Review of an antibody Fv designed against a YCII-related domain-containing protein

The target is a YCII-related domain-containing protein from Pseudomonadota.

Target sequence: MFIISITYKVDLSLVEQHLEAHRTYLDKYYSNGIFVISGATKPRTGGTIIARASRRVIIEAIVKEDPFYKAGIADYSIVEFVPSKARVGLETLLEG

Starting binder, heavy-chain variable domain (HC) and light-chain variable domain (LC), each numbered sequentially: VH: EVQLLESGGGLVQPGGSLRLSCAASGFTVSLYNMMWVRQAPGKGLEWVSSISSYRGSTFYADTVKGRFTISRDNSKNTLYLQMNSLRAEDTAVYYCARRGFRGPFAIAYWGQGTLVTVSS VL: QSALTQPASVSGSPGQSITISCTGTSSDPGYVNERSWYQQHPGKAPKLMIYDDDERPSGVSNRFSGSKSGNTASLTISGLQAEDEADYYCSSFSLDNIWVFGTGTKVTVL

The two are predicted to dock like this:
């Protein structure tokens, strides 16, 4: 699984101009089952997306489709991890 | 354990309708992208339709668009395929299937299939 | 990746290794490059043998291995046994929620 960290390089007013397009992009990747959960950071300096894919290069390609990436208003970092433990009720996250 | 049990197959005339059911156990249907895959006698596997866990979005192969409808009933933990305007080329074993979670590019679980025969 | 081509048949003797190829025509911007492999005995449902090109699900024998080079994925069966006689399919996934299966390969154990 992957952690995608988004860090804004611009004021929030400019980020908000792209926010609707960004949400539409998220809906596509929730619909195809790749995105699991996402949200803004606190303080709101960026966002976090948890994603599932087989390989990092797929996540790299998906990131380039983000309207925030295309507008050049954010930096992205990607960390892969293998889930090993989960709470009762979240065991689905441990499935291979 | 994950189990998928298809039902509702049978003999139907061209132009007829049929509804397939897939009873799921060991998991919650609404949490996964579910699909139907078919196999004509002596032929290969063909993806038919999918329903997303996200807002119930639906997807169809071009060969079935406008004739088939995938749906689910979350209270019964059941997947459906409504097949209308059936043709001879729709004759196949229909499999209910679920993709993997961490390996999302593979179909991890399959039912045993239900046979649909479209013949006059 | 609108089509995945496999050989129609592959045969081998018990104890030998065989390889089944699965070739895409070109990279489609909407398709992931990772392949999965399914074994199907006559009258039975398909079974996932390999995912993500080279990963085995729990309960699948280590005699089954996967690899990929460019647009061609390969399934290798080592130590061929009579129960390996089946049809084998590769598959790929589109980011637009479309699945494609390969043409299928009949494996015969001589």
């Amino acid at each position: 699984m992957f952690i995608i960290s988004i860090t804004y390089k611009v004021d929030l007013s400019l980020v908000e101009q792209h926010l609707e397009a960004h949400r539409t992009y998220l809906d596509k990747y929730y619909s195809n089952g790749i995105f699991v959960i996402s949200g803004a950071t606190k303080p709101r300096t960026g966002g976090t997306i948890i994603a599932r894919a087989s390989r990092r290069v797929i996540i790299e390609a998906i990131v380039k489709e983000d309207p925030f990436y295309k507008a050049g208003i954010a930096d992205y970092s990607i960390v892969e991890f293998v889930p090993s433990k989960a709470r009762v009720g979240l065991e689905t996250l441990l499935e291979g | 354990e994950v189990q998928l049990l298809e039902s509702g197959g049978g003999l139907v005339q061209p132009g007829g309708s049929l509804r397939l059911s897939c009873a799921a156990s060991g998991f919650t249907v609404s949490l996964y992208n579910m699909m139907w895959v078919r196999q004509a006698p002596g032929k290969g596997l063909e993806w038919v339709s999918s329903i997303s866990s996200y807002r119930g979005s639906t997807f169809y192969a071009d060969t079935v668009k406008g004739r088939f409808t995938i749906s689910r009933d979350n209270s019964k933990n059941t997947l459906y395929l409504q097949m209308n305007s059936l043709r001879a080329e729709d004759t196949a074993v229909y499999y209910c299937a679920r993709r993997g979670f961490r390996g999302p590019f593979a179909i991890a679980y399959w039912g045993q299939g239900t046979l649909v025969t479209v013949s006059s | 990746q609108s089509a995945l081509t496999q050989p129609a048949s592959v045969s081998g003797s018990p104890g030998q290794s065989i390889t089944i190829s699965c070739t895409g025509t070109s990279s489609d911007p909407g398709y992931v490059n990772e392949r999965s492999w399914y074994q199907q005995h006559p009258g039975k449902a398909p079974k996932l043998m390999i995912y993500d090109d080279d990963e085995r699900p729990s309960g699948v024998s280590n005699r089954f291995s996967g690899s990929k080079s460019g647009n061609t994925a390969s399934l290798t069966i080592s130590g061929l046994q009579a129960e390996d006689e089946a049809d084998y399919y590769c598959s790929s996934f589109s980011l637009d929620n479309i699945w494609v299966f390969g043409t299928g390969t009949k494996v015969t154990v001589l």

Nothing here was measured: the structures were modelled, and each edit's effect on binding was judged in silico from how a model scored the interface.

1. The first variant paired HC R55S in CDR-H2 with LC N97Y in CDR-L3. It was predicted to weaken binding relative to the starting design, which remained the incumbent, the best design so far. HC R55 had formed a salt bridge with target D27, and LC N97 had packed against target N32. The variant's pose was too uncertain to read new contacts. Serine cannot replace arginine's positive charge beside an aspartate, which may have contributed, but the pair does not show which edit did the harm.

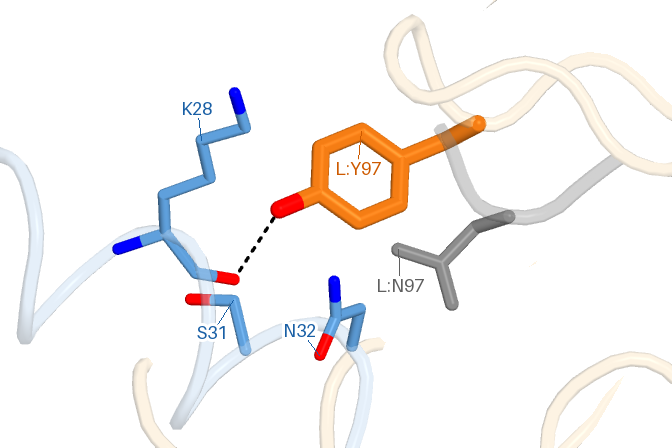
LC N97Y near target K28, S31 and N32, with the old side chain in gray, the new one in orange and the target residues in blue. Only one of the repeated predictions is pictured each time, with dashes for its possible hydrogen bonds; some don't hold up in repeat predictions, and the text doesn't count them.

2. HC Y32F, in CDR-H1, removed only a hydroxyl group. The edit was predicted to be neutral, so the incumbent stayed. Y32 had hydrogen-bonded to target T92 and E95 and packed on both; F32 kept only the packing on T92. The remaining aromatic contact was probably enough to offset the lost polar ones.

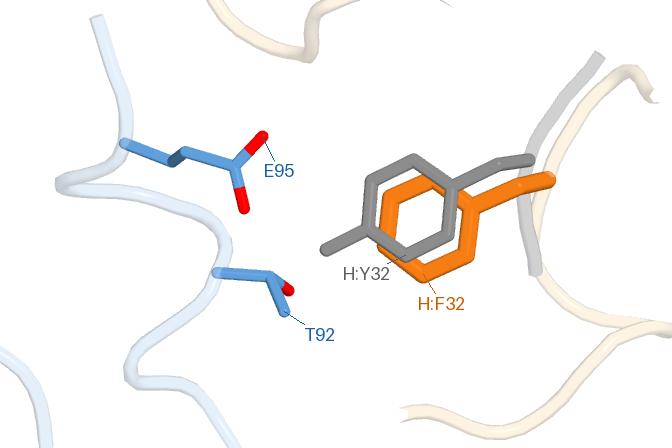
HC Y32F beside target T92 and E95.

3. LC D96Q, in CDR-L3, exchanged an acidic side chain for a neutral polar one. Computed binding was essentially unchanged, and D96 was retained. The aspartate had made a salt bridge with target K28, while Q96 had only marginal contact with that lysine. Elsewhere, HC R102 gained hydrogen bonds to the backbone of target P83 and G96. These may have compensated for the lost charge pairing.

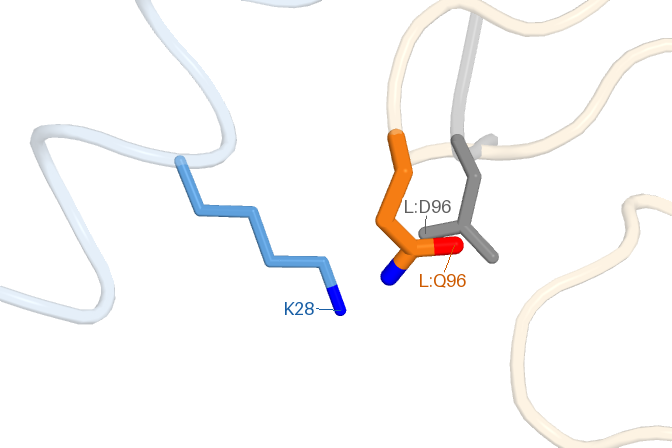
LC D96Q beside target K28.

4. HC S52N, in CDR-H2, put a slightly larger polar residue against the target. It was predicted to be neutral and was not carried forward. S52 had packed on target S31 and hydrogen-bonded to its backbone. N52 kept that backbone bond and added one to the S31 side chain, while neighboring HC N33 lost its own bond to the S31 backbone. The likeliest reading is an even trade of polar contacts.

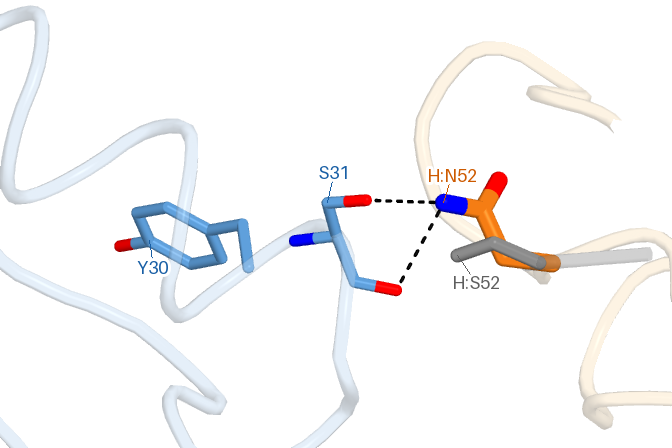
HC S52N beside target Y30 and S31.

5. The next variant joined LC E34L in CDR-L1 to LC N97G in CDR-L3. Together they left computed binding about level with the incumbent, which was kept. E34 had formed a salt bridge with target R55 and packed on I58; L34 kept only the I58 packing. G97 had no steady contact in place of the asparagine's packing on target N32. Leucine's greasy side chain suits I58, which may have softened the loss of charge.

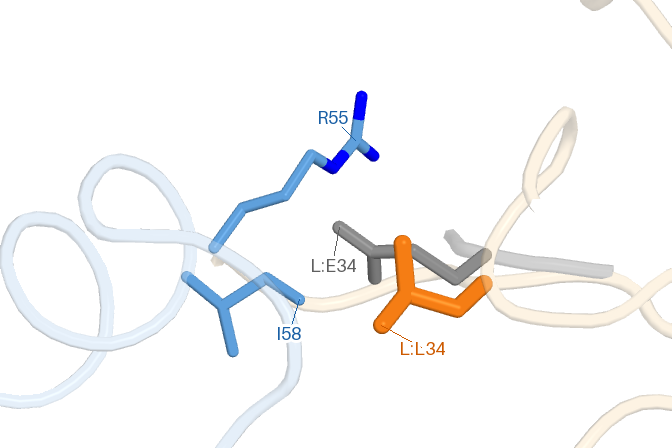
LC E34L near target R55 and I58, with the old binder laid onto the new pose.

6. HC Y54L, in CDR-H2, replaced an aromatic side chain with an aliphatic one. This variant was predicted to weaken binding severely, and the incumbent stood. Y54 had hydrogen-bonded to target D27 and packed on D27, Y30 and S31. No reliable pose was found for L54, so its contacts cannot be compared. Leucine offers neither an aromatic ring nor a hydroxyl, and either loss could have mattered.

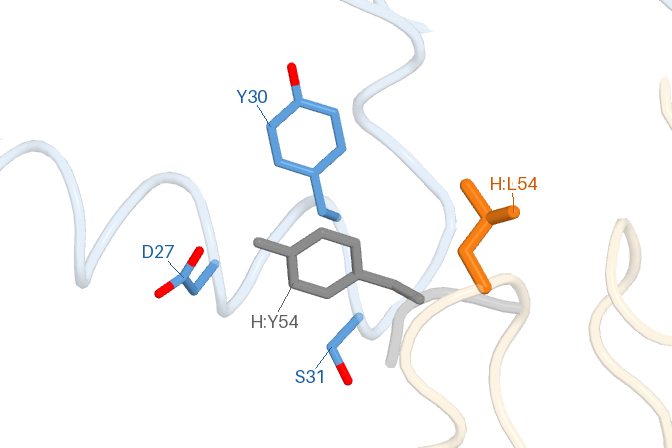
HC Y54L near target D27, Y30 and S31, with the variant laid onto the earlier design's pose.

7. HC Y54W tested a larger aromatic residue at the same place. It was predicted to be neutral, and Y54 was kept. W54 still packed on target Y30 and S31 but lost both the hydrogen bond and the packing on D27. Set beside the leucine result, this suggests that an aromatic ring mattered more here than the bond to D27.

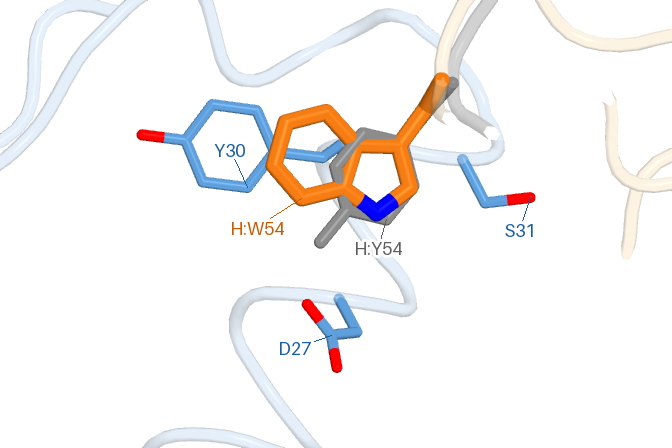
HC Y54W beside target D27, Y30 and S31.

8. Two HC edits came together: Y32H in CDR-H1 and F101D in CDR-H3. Predicted binding neither rose nor fell appreciably, and neither edit was adopted. H32 lost steady contact with target T92 and E95. F101 had packed on target M1, R52, T92, L93 and E95, whereas D101 packed only on T92. The salt bridge between HC R98 and target E95 also disappeared. With so much contact lost, the modelled interface does not explain the level result.

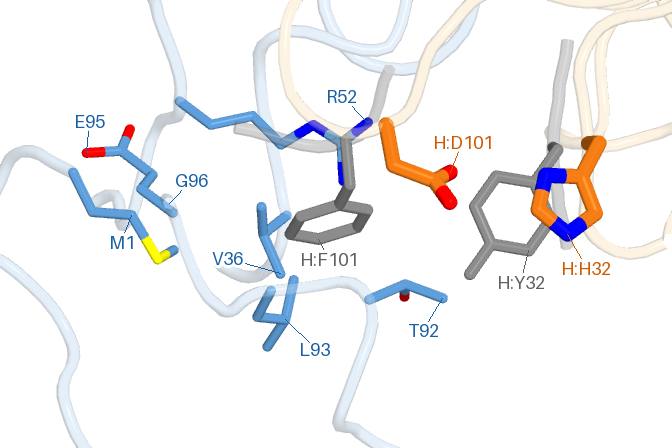
HC F101D and Y32H near target M1, V36, R52, T92, L93, E95 and G96.

9. LC F93G, in CDR-L3, stripped away an aromatic side chain. The edit was predicted to be neutral, leaving the incumbent in place. F93 had only grazed target N32, and G93 had no steady contact. Some packing by CDR-H3 shifted, and LC Y51 gained packing on target G96. Since F93 contributed so little contact, its removal plausibly cost little.

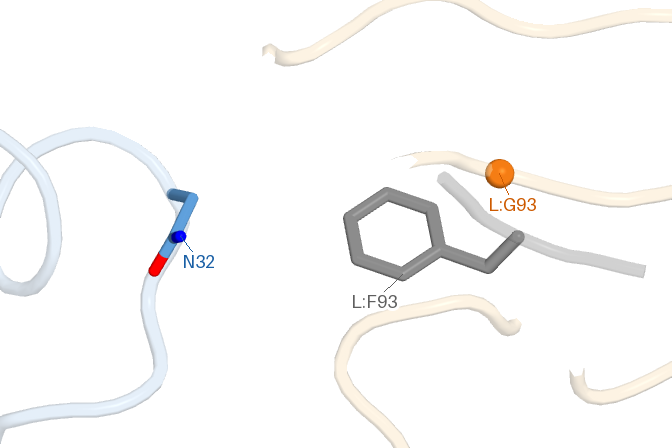
LC F93G beside target N32.

10. HC S52F placed a bulky aromatic residue at the CDR-H2 position that had earlier taken asparagine. It was predicted to diminish binding drastically, so S52 stayed. The serine's packing on target S31 and hydrogen bond to its backbone had no readable counterpart, because the variant gave no dependable pose. Phenylalanine is much larger and cannot hydrogen-bond through its side chain, a probable mismatch for this polar contact.

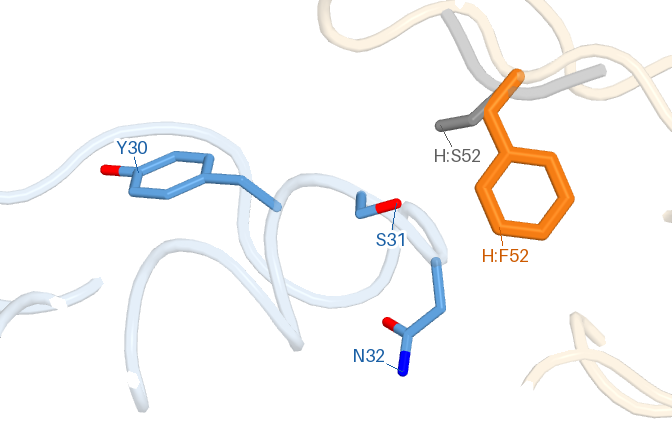
HC S52F near target Y30, S31 and N32.

11. HC F101S, in CDR-H3, swapped a large aromatic side chain for a small polar one. Computed binding held steady, and the incumbent was unchanged. S101 packed on target E95 but lost the phenylalanine's packing on M1, R52, T92 and L93. HC Y32 and R98 also lost contacts with the target, including the R98 salt bridge to E95. The contacts alone would have suggested a penalty, so the neutral result remains unexplained.

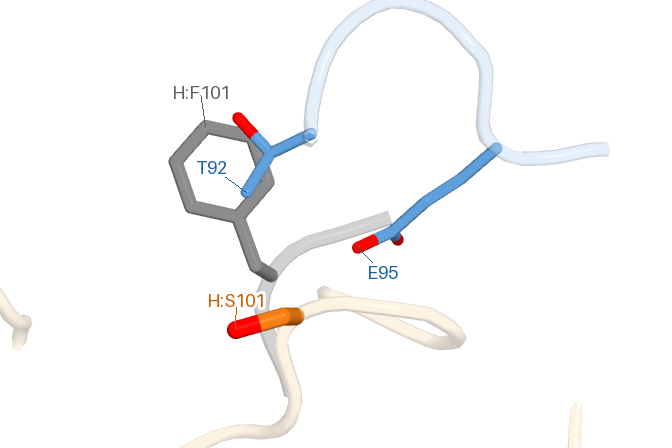
HC F101S near target T92 and E95, with the old binder laid onto the new pose.

12. HC F101S returned alongside HC S52T in CDR-H2. This pair was predicted to be deleterious, and the incumbent remained. T52 still packed on target S31 but lost the serine's hydrogen bond to the S31 backbone; S101 made only slight contact with target R52 and T92. Because F101S alone had been neutral, suspicion falls on S52T or on the combination, and threonine's extra bulk may have disturbed the polar contact.

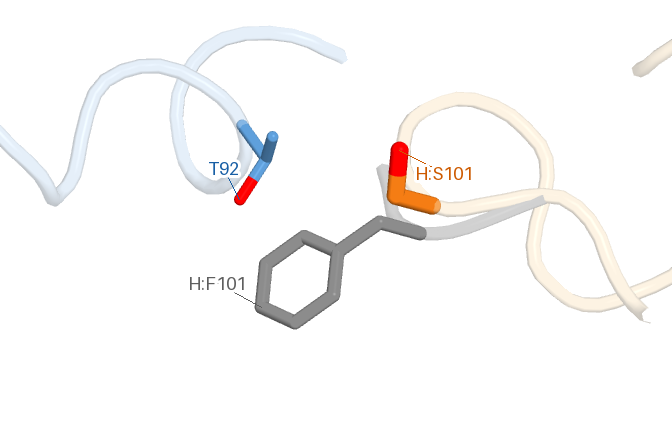
HC F101S, from the variant that also carried S52T, near target T92, with the old binder laid onto the new pose.

13. HC N33Y, in CDR-H1, introduced a large aromatic residue. It was predicted to be neutral and was not carried forward. N33 had hydrogen-bonded to the backbone of target S31, while Y33 barely met that residue. Packing by HC F101 on target M1 and by HC P104 on A53 was also lost. Evidently the model did not depend heavily on the asparagine's bond.

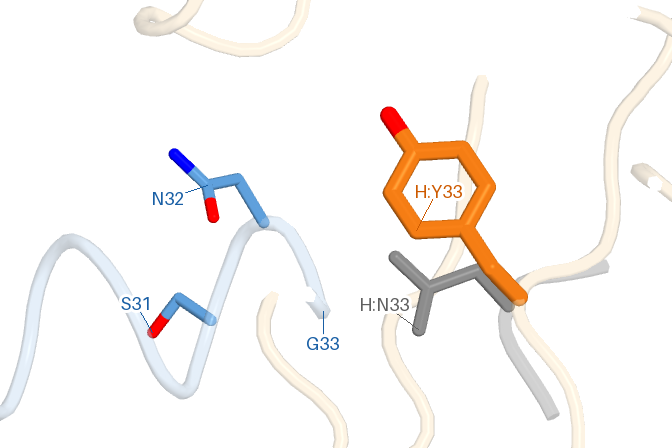
HC N33Y near target S31, N32 and G33.

14. HC G100S, in CDR-H3, added a small polar side chain. The edit was predicted to strengthen binding, and it became part of the incumbent. G100 had touched target R52 only lightly; S100 came just as lightly against target E95 and G96. Such slight contacts do not account for the gain.

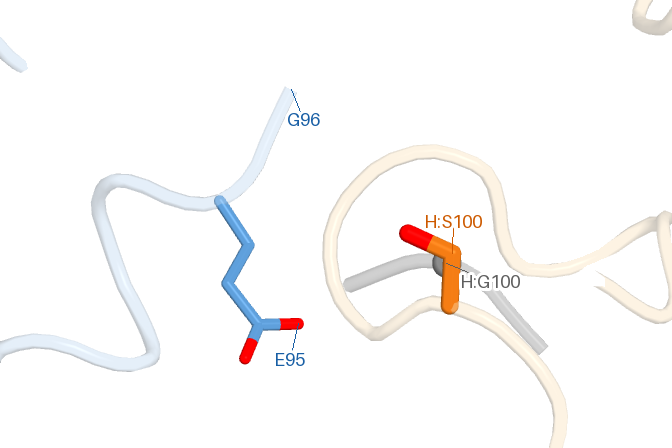
HC G100S near target E95 and G96.

15. Building on G100S, the next variant combined HC G103M and P104I, both in CDR-H3. Computed binding went up again, and both edits were carried forward. M103 made light contact with target G96, where glycine had made none. P104 had only brushed target R52, while I104 packed on I34 and R52; HC F101 also gained packing on V36. Added hydrophobic surface near I34 and V36 is a reasonable explanation, though the edits were not separated.

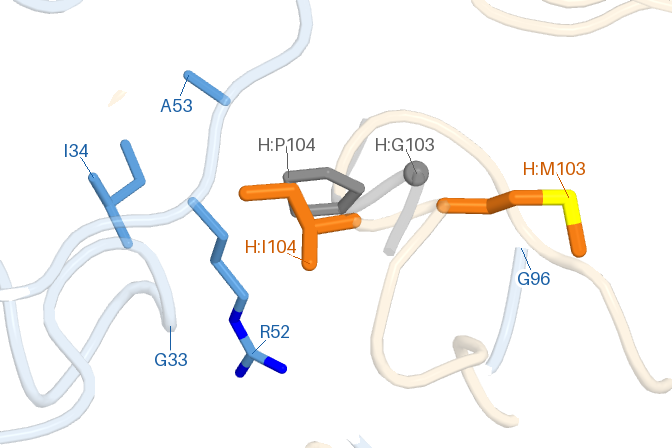
HC P104I and G103M near target G33, I34, R52, A53 and G96.

16. LC N97G, in CDR-L3, was then tried alone. It was predicted to be neutral against the improved incumbent, which kept N97. The asparagine's packing on target N32 shrank to a faint touch with glycine. In exchange, HC S57 gained a hydrogen bond to target S31 and HC F59 packed on S31, perhaps making up the difference.

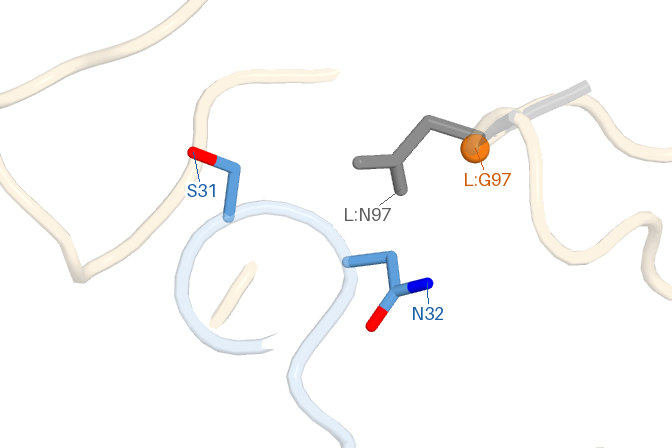
LC N97G near target S31 and N32.

17. HC V29F, in CDR-H1, enlarged a hydrophobic residue that had no steady target contact. It was predicted to boost binding and joined the incumbent. F29 did not touch the target steadily either. HC L31 and Y32 gained packing on target T92, and the backbone of HC R102 gained a hydrogen bond with that of E95. Any benefit was therefore probably indirect, though how it arose is unclear.

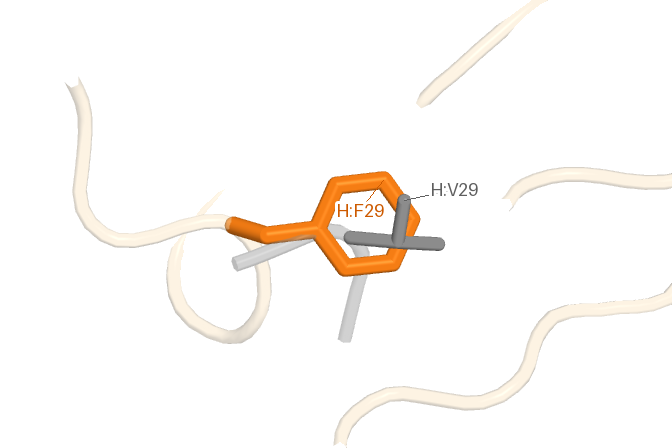
HC V29F, with no target residue close enough to be drawn.

18. LC N33D, in CDR-L1, introduced a negative charge. The edit was predicted to be neutral, so N33 remained. N33 had no steady target contact, and D33 only skimmed target R55. The backbone hydrogen bond from LC D52 to R55 was lost. Opposite charges should attract, but this marginal approach may have been too weak to outweigh that loss.

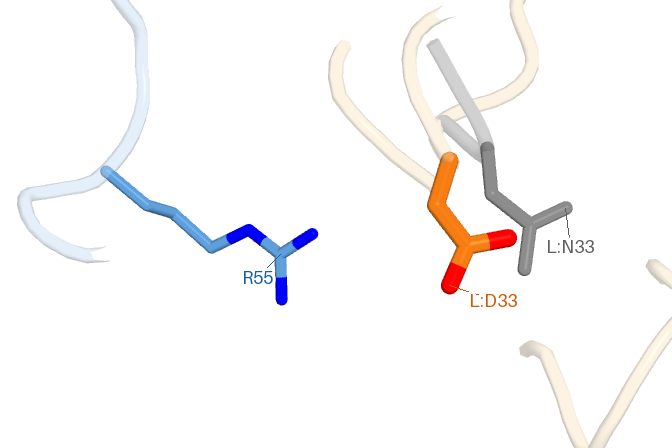
LC N33D near target R55.

The overall best design carried HC V29F, G100S, G103M and P104I, with the LC unchanged. It was predicted to bind far more strongly than the starting design.

Final binder, HC and LC: VH: EVQLLESGGGLVQPGGSLRLSCAASGFTFSLYNMMWVRQAPGKGLEWVSSISSYRGSTFYADTVKGRFTISRDNSKNTLYLQMNSLRAEDTAVYYCARRSFRMIFAIAYWGQGTLVTVSS VL: QSALTQPASVSGSPGQSITISCTGTSSDPGYVNERSWYQQHPGKAPKLMIYDDDERPSGVSNRFSGSKSGNTASLTISGLQAEDEADYYCSSFSLDNIWVFGTGTKVTVL

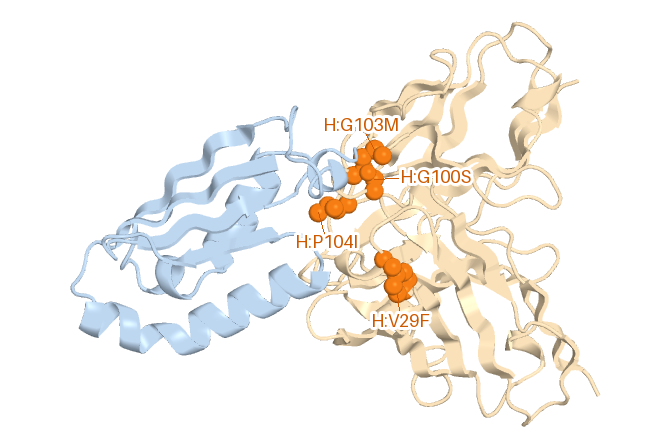
The whole final complex, with the target in pale blue, the binder in pale orange and the side chains that differ from the start as orange spheres.

What this target wants from a binder, as far as the predictions go, begins with CDR-H2 against target D27, Y30 and S31. They favored an aromatic residue at HC 54, where tryptophan was tolerated and leucine was not. At HC 52 they favored a small polar side chain: serine and asparagine performed alike, phenylalanine was strongly disfavored, and threonine was suspect only from a paired variant. Keeping arginine at HC 55 opposite D27 looks prudent, though its loss was never tested alone.

In CDR-H3, the predictions favored serine at HC 100 and the methionine and isoleucine pair at HC 103 and 104, near target G96, I34 and R52. HC 101 tolerated serine despite phenylalanine's broad contacts. In CDR-H1, phenylalanine at HC 29 was favored without touching the target, a reminder that supporting positions can matter.

The LC offered more freedom: glycine was tolerated at 93 and 97, and glutamine at 96 despite the lost salt bridge with K28. Tyrosine at LC 97 appeared only in a weakened pair, so it deserves caution rather than exclusion. The clearest things to avoid were bulk at HC 52 and the loss of the aromatic ring at HC 54.